Substitutions in a minibinder against a Tc1-like transposase DDE domain

How can a small protein hold a surface where oily side chains lie among charged and polar ones? It must cover the former without stranding the latter away from water or a partner. The surface here belongs to a Tc1-like transposase DDE domain-containing protein from Bacteroidota, and the binder has 63 residues. All structures and binding effects below come from computation, not experiment.

Target: MKGKRNEEQFRFKQEQIETLKSLEDSGYIDLYFGDQSHFGLSPNVPYAWQTMDNPILLPAAKGKYQNVVGLMTRKNKLYFETLETTFNSDRIISFMNRFVEQAVKKTIVILDNSPIHKSKKFIAKIEQWKEKDVLIYFLPPYSPELNLIEILWRTIKYQWLDFDAYKSFENLKEKLNFVLTNFGTKYDIKF

Starting binder: MTEEERLQEAADYVNKHSPLLAMVTIKDGEYTFTVQSPYGDDKIYRFKSFDATLDFINKNYRR

Modelled complex:
């Protein structure tokens, strides 16, 4: 079992997310799943690569990460930003402000309960975004499986980034940007 | 429009006029009206029909 969570709350929130998907399917809302991830040169090499006759040797650029904040739809739309430093609340707020300005329809953004999203600054902005018809839905604690953008992060890390991406941090940044930019065209996920 | 959309339109009034996030879920013939607060506990109300759900929202959450 994944940590300690309230199973009743989890099932309730799961039902709410299915309602949001139904509203998206009918065209009543746009539904975005939001999250942050980091991409580094630490070994993410699939087991199959590691069992080849000649083990793959990766450059040691430890501690460097390309950080991504993204908002994804089940229709393979992605609004994202990358940064070589960690995202703080101010940066996430700026990202959301830009996203809200391009929204043309009632929009629900699903976010986890991370401290960034629960800061006093962030919470103060929720009313302003609601005025532009963008509403924030918070996931229950310990529930990454309810956030569909997690599928995107795993797919990028373990399927779409190839061996060449892990040869240097510059290659990683270039290949990651290519994949993120081409999500919905050259890369897709069936949800 | 689906029953979910019609009931969600009723909930939209609550969303527009308060800090709450109201929504309706329909599953297996059960109607659930929920209210998420950024500061407090969720409130959950369950009903057997579209009419009972709509009447409750209109009576208790519209001004």
């Amino acid at each position: 079992m994944k940590g300690k969570r309230n199973e009743e709350q989890f099932r309730f929130k799961q039902e709410q997310i299915e309602t949001l998907k139904s509203l998206e399917d009918s065209g009543y809302i746009d539904l975005y799943f939001g999250d942050q991830s980091h991409f580094g040169l630490s070994p993410n090499v699939p087991y199959a690569w590691q069992t080849m006759d000649n083990p793959i040797l990766l450059p040691a650029a430890k501690g460097k990460y390309q950080n991504v904040v993204g908002l994804m739809t089940r229709k393979n739309k992605l609004y994202f930003e990358t940064l070589e430093t960690t995202f703080n609340s101010d940066r996430i707020i700026s990202f959301m402000n830009r996203f809200v300005e391009q929204a043309v329809k009632k929009t629900i953004v699903i976010l986890d309960n991370s401290p960034i999203h629960k800061s006093k600054k962030f919470i103060a902005k929720i009313e302003q975004w609601k005025e532009k018809d963008v509403l924030i839905y918070f996931l229950p604690p310990y529930s990454p499986e309810l956030n569909l953008i997690e599928i995107l992060w795993r797919t990028i890390k373990y399927q779409w980034l190839d061996f060449d991406a892990y040869k240097s941090f510059e290659n990683l940044k270039e290949k990651l940007n290519f994949v993120l930019t081409n999500f919905g065209t050259k890369y897709d996920i069936k949800f | 429009m689906t029953e979910e959309e019609r009931l969600q339109e009723a909930a939209d009034y609550v969303n527009k006029h308060s800090p709450l996030l109201a929504m309706v879920t329909i599953k297996d013939g059960e109607y659930t009206f929920t209210v998420q607060s950024p500061y407090g506990d969720d409130k959950i109300y369950r009903f057997k029909s579209f009419d009972a759900t709509l009447d409750f929202i209109n009576k208790n959450y519209r001004r």

Each mutant is compared with the parent sequence, the best design up to that point.

1. The starting binder has no reliable placement on the target, so its first-strand residues L21 and K27 have no known partners. Are L to Q at position 21 and K to R at position 27 tolerated without loss of predicted affinity? No, affinity is lost. The mutant is also unplaced, so contacts cannot explain why.

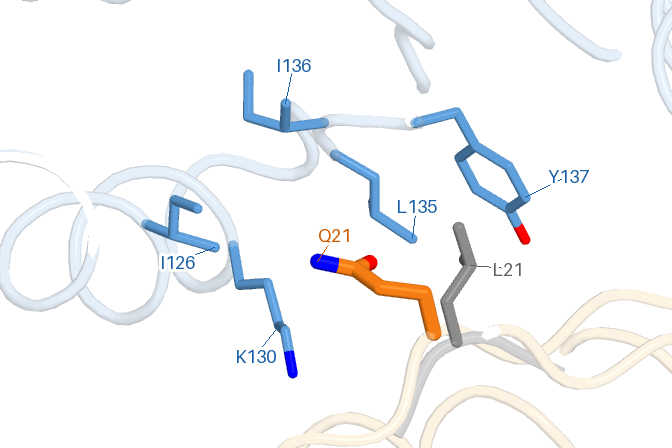
L to Q at position 21 near target L135 and Y137, with the old side chain gray, the new one orange and target residues blue. The close-ups each come from a single predicted structure, whose polar contacts are dashed; the description keeps to bonds found in a majority of the models.

2. Binder S18, in a loop, likewise has no assigned contacts. In what direction, if any, would S to T at position 18 move predicted binding? It stays about level. The added methyl group leaves the placement unresolved.

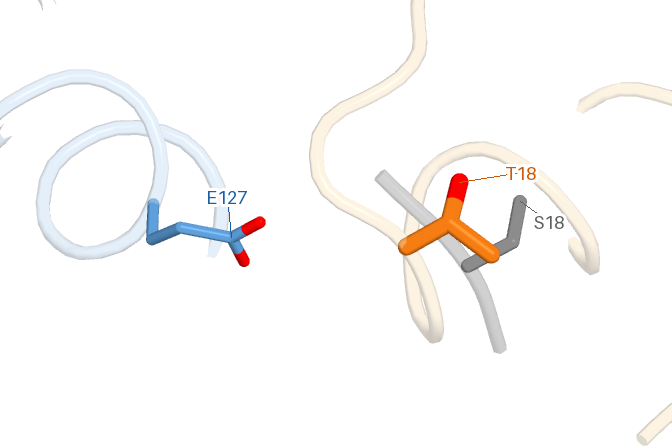
S to T at position 18, with target E127.

3. Binder I44, on the third strand, has no known partner either. Does I to E at position 44 reduce predicted binding? No, binding holds. With neither design settling on the target, this says little about acids here.

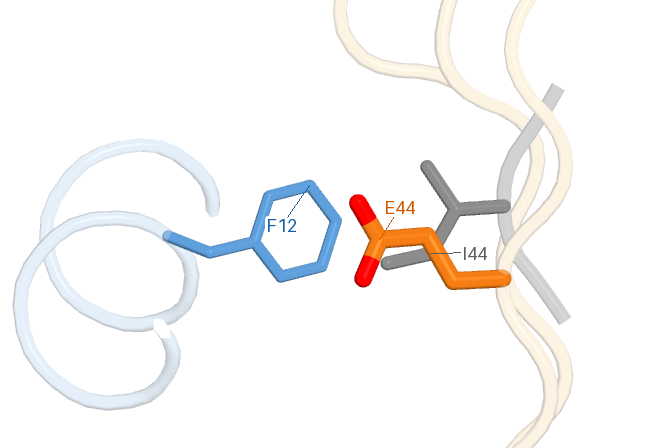
I to E at position 44, with target F12.

4. Binder M23, on the first strand, is as unplaced as I44. Is predicted binding lower or higher after M to L at position 23 and I to N at position 44? Higher, and both substitutions enter the parent sequence. A defined complex emerges: binder L23 rests against target Q16 and L20, while binder N44 meets target F12 and hydrogen-bonds to Q16. A nonpolar patch and an amide pairing may anchor the sheet, though their contributions cannot be separated.

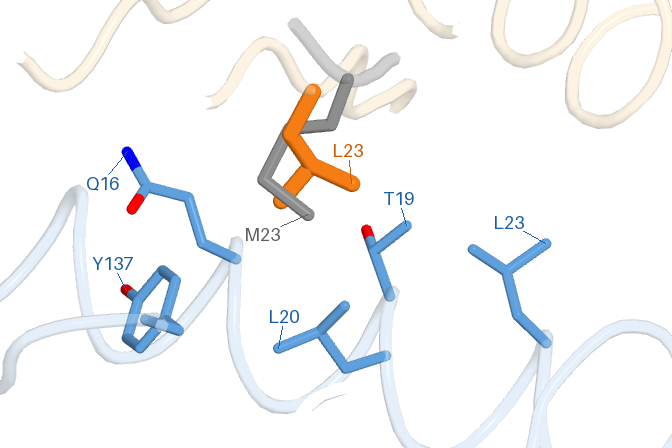
M to L at position 23, with target Q16, L20 and Y137.

5. Binder Q36, on the second strand, lies against target Y137 and F138 and hydrogen-bonds to the F138 backbone; binder N44 holds target F12 and Q16. Do Q to T at position 36 and N to E at position 44 reduce affinity? Yes, predicted affinity decreases. The placement becomes uncertain. Threonine may be too short to reach the backbone, and glutamate cannot donate hydrogen bonds as asparagine does.

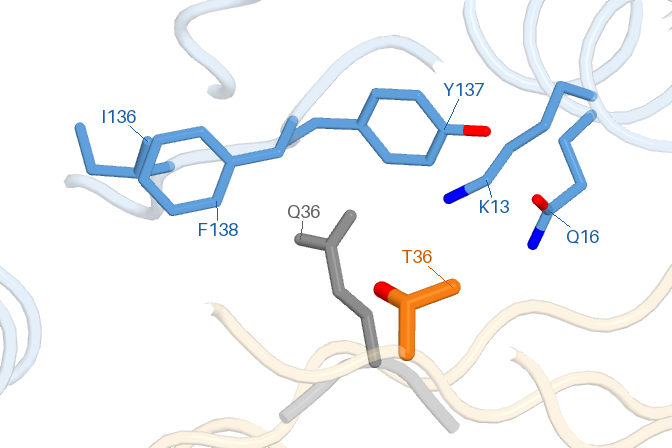
Q to T at position 36, with target Y137 and F138.

6. Binder loop residue Y39 touches target I123, and N44 retains its partners. What is the expected affinity change for Y to D at position 39 with N to E at position 44? A decrease. The complex is again unresolved. The recurring glutamate is a suspect, but replacing an aromatic ring with a charge beside isoleucine could also hurt.

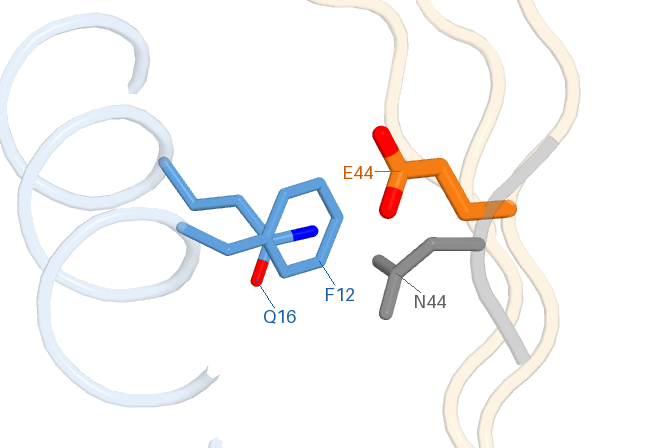
N to E at position 44, with target F12 and Q16.

7. Binder N15, in the first helix, touches target L135 and makes a backbone hydrogen bond with K130. Is N to D at position 15 tolerated without loss of predicted affinity? Yes, affinity even improves, and the parent sequence adopts it. Aspartate keeps both contacts and adds a salt bridge to target K106. Adding a complementary charge without changing size probably explains the gain, although other contacts also shift.

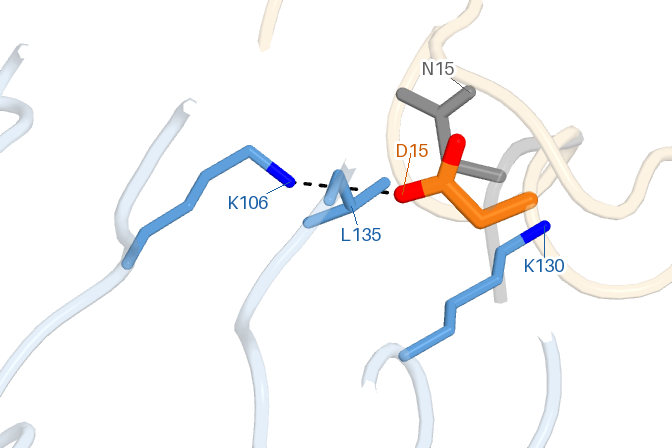
N to D at position 15, with target K106, K130 and L135.

8. Binder L23 now rests against target Q16. In what direction, if any, would L to F at position 23 move predicted binding? Sharply downward. No dependable complex remains, suggesting that a rigid ring is too bulky here.

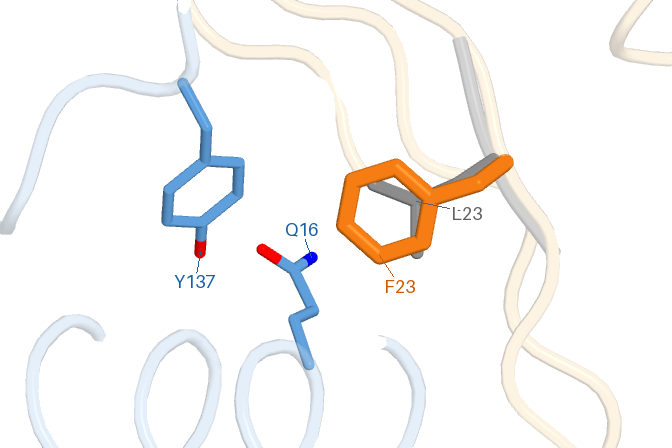
L to F at position 23, with target Q16 and Y137.

9. Binder loop residue L20 contacts target I126 and F138, while first-strand T25 grazes target F12, E15, Q16 and T19. Do L to I at position 20 and T to I at position 25 reduce predicted binding? Yes, greatly. Binder I20 keeps the same partners and I25 presses against target F12 and Q16, but binder L21 leaves target I108. Altered shape may shift the strand; neither substitution can be singled out.

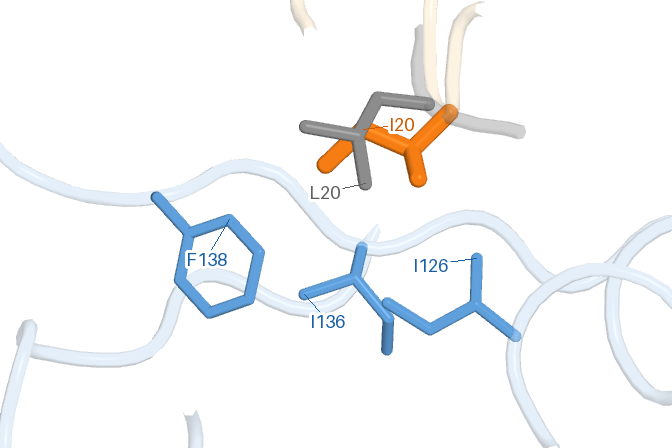
L to I at position 20, with target I126 and F138.

10. Binder T25 still only skims the target helix around Q16. Is predicted binding lower or higher after T to K at position 25? Much lower. The binder loses its defined placement. Despite the nearby target E15, there may be too little room for a long, charged side chain.

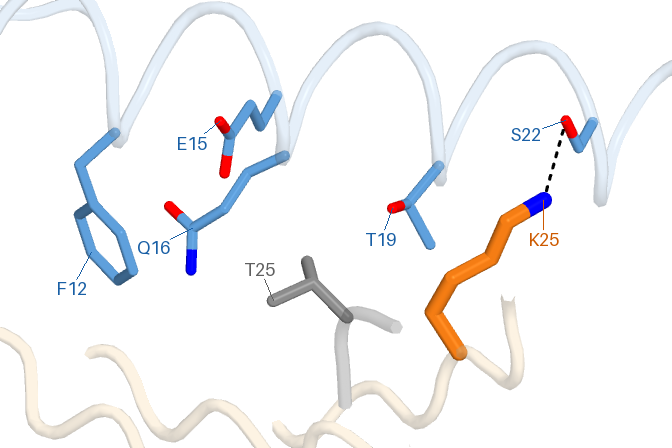
T to K at position 25, with target F12, E15, Q16 and T19.

11. Binder Q36 lies against target Y137. Does Q to L at position 36 reduce affinity? Yes, predicted affinity falls steeply, and the placement becomes unreliable. Leucine cannot offer the target backbone the hydrogen bond that glutamine made earlier, so polarity probably matters here.

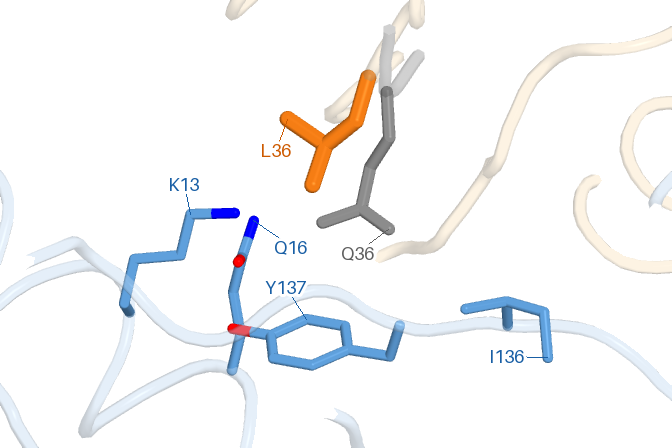
Q to L at position 36, laid onto the earlier design's pose, with target K13, I136 and Y137.

12. Binder loop residue P19 sits against target E127. What is the expected affinity change for P to E at position 19? A decrease. Glutamate only brushes target E127 and K130. Losing proline's rigidity and bringing two acids together are both plausible costs.

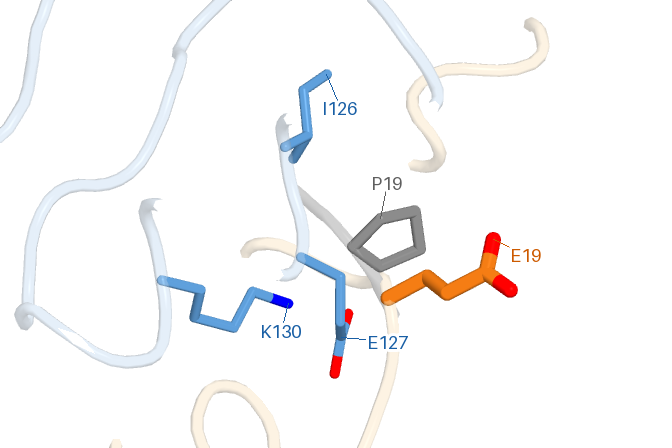
P to E at position 19, with target E127 and K130.

13. Binder E5, in the first helix, hydrogen-bonds to target S26 and touches Y28, while binder Q36 meets target Y137. Are E to A at position 5 and Q to K at position 36 tolerated without loss of predicted affinity? No, the loss is large. Alanine merely grazes target L23. Lysine keeps the Y137 contact but approaches target K13. Repulsion, the lost hydrogen bond, or both may be responsible.

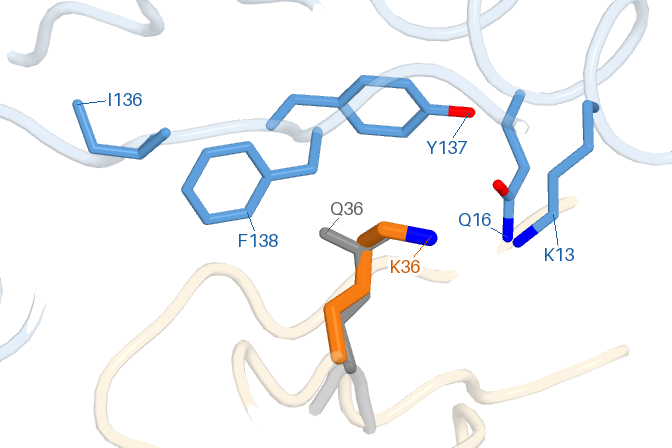
Q to K at position 36, with target K13 and Y137.

14. Binder T34, on the second strand, hydrogen-bonds to target Q16. In what direction, if any, would T to G at position 34 move predicted binding? Strongly upward, and glycine joins the parent sequence. It hardly contacts Q16, but binder T25 gains a hydrogen bond to target T19, binder L20 a backbone bond with target K130, and binder D12 a contact with target Y28. Binder E4 and E5 lose hydrogen bonds to target S22 and S26. Removing the side chain may let the whole binder seat better.

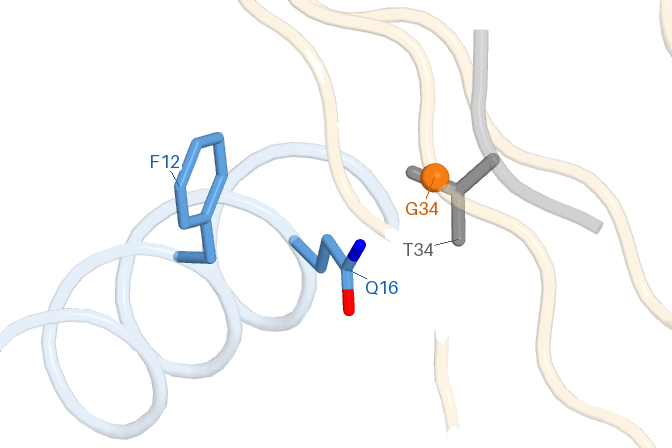
T to G at position 34, with target F12 and Q16.

15. Binder K48, in a loop, has no lasting target contact. Does K to D at position 48 reduce predicted binding? No, binding holds, and the parent sequence is kept. Aspartate also finds no partner, which probably makes the charge reversal harmless.

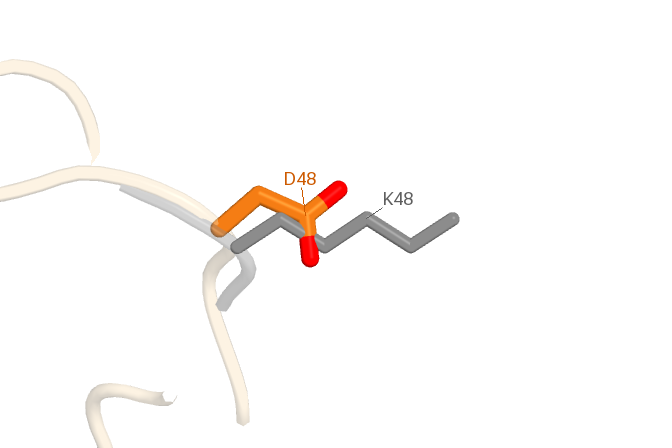
K to D at position 48, with no target residue close enough to draw.

16. Binder D12, in the first helix, touches and hydrogen-bonds to target Y28 and forms a salt bridge with K106. Is predicted binding lower or higher after D to Y at position 12? Lower. Tyrosine leans on K106, and binder Q8 also leaves target Y28. The ring's contact apparently cannot replace the acid's polar bonds.

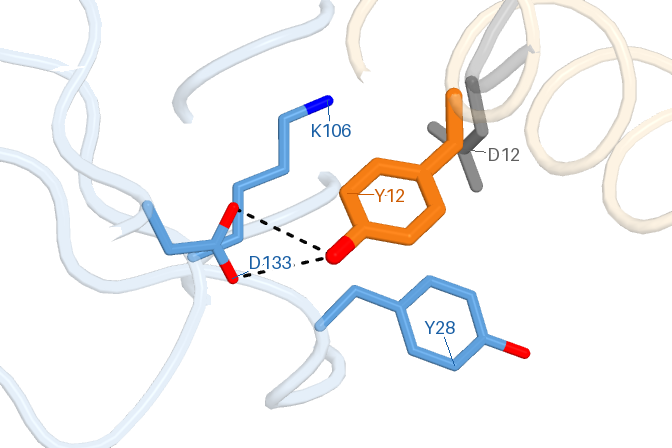
D to Y at position 12, with target Y28 and K106.

17. Binder P19 touches target E127 and makes a backbone hydrogen bond with K130; binder N44 engages target F12 and Q16. Do P to D at position 19 and N to I at position 44 reduce affinity? Yes, predicted affinity decreases. Aspartate sits near the like-charged E127 and lacks the K130 bond, while isoleucine keeps only F12. Binder Y39 also loses its hydrogen bond to target E127. Repulsion would fit the earlier glutamate result at position 19, but either substitution could contribute.

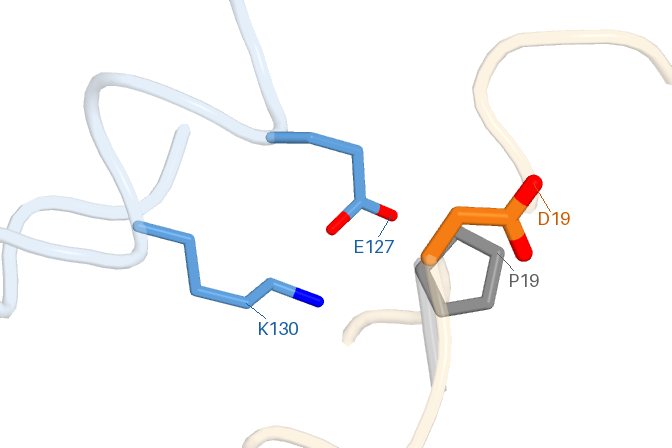
P to D at position 19, with target E127 and K130.

18. Binder A11, in the first helix, makes no persistent target contact, and N44 still engages target F12 and Q16. What is the expected affinity change for A to V at position 11 with N to I at position 44? None to speak of, so the parent sequence stays. Valine finds no partner, isoleucine retains F12, and binder R46 loses both favorable and repulsive contacts. The hydrogen bond at position 44 seems dispensable by now, pointing toward position 19 as the previous mutant's problem.

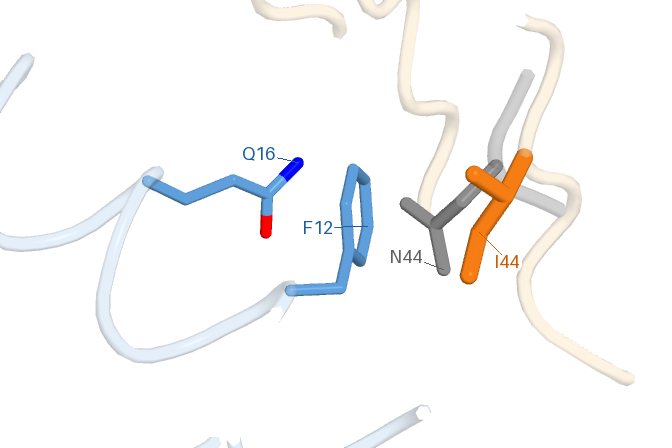
N to I at position 44, with target F12 and Q16.

The best design comes from mutant 14 and carries N to D at position 15, M to L at position 23, T to G at position 34 and I to N at position 44. Its interface is confidently modelled, and its predicted binding far exceeds that of the start.

Final binder: MTEEERLQEAADYVDKHSPLLALVTIKDGEYTFGVQSPYGDDKNYRFKSFDATLDFINKNYRR

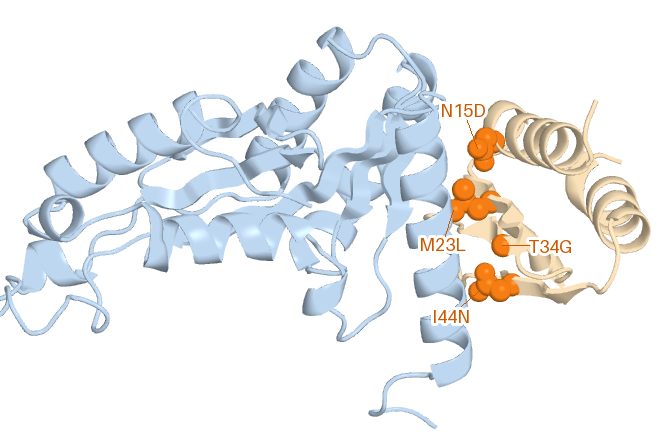
The final complex, with the target pale blue, the binder pale orange and side chains that differ from the start as orange spheres.

What does this target want from a binder? The predictions favor acids at binder positions 12 and 15, paired with target K106, and a proline-containing loop at positions 18 to 20 that makes backbone hydrogen bonds with target K130. Across the sheet, they favor leucine at 23 against target Q16, L20 and Y137, a small threonine at 25 bonding to T19, and glycine at 34. Glutamine at 36 bonds to target K13 and the backbone of I136 and F138. Asparagine at 44 meets target F12 and Q16, though isoleucine appears acceptable in the final setting. Binder L21 and Y39 cover target L135 and I123 respectively, but neither is tested alone.

The predictions disfavor aromatic rings at binder positions 12 and 23, acids at 19, lysine at 25 and replacing the glutamine at 36. Positions 11 and 48, which lack steady target contacts, appear more forgiving.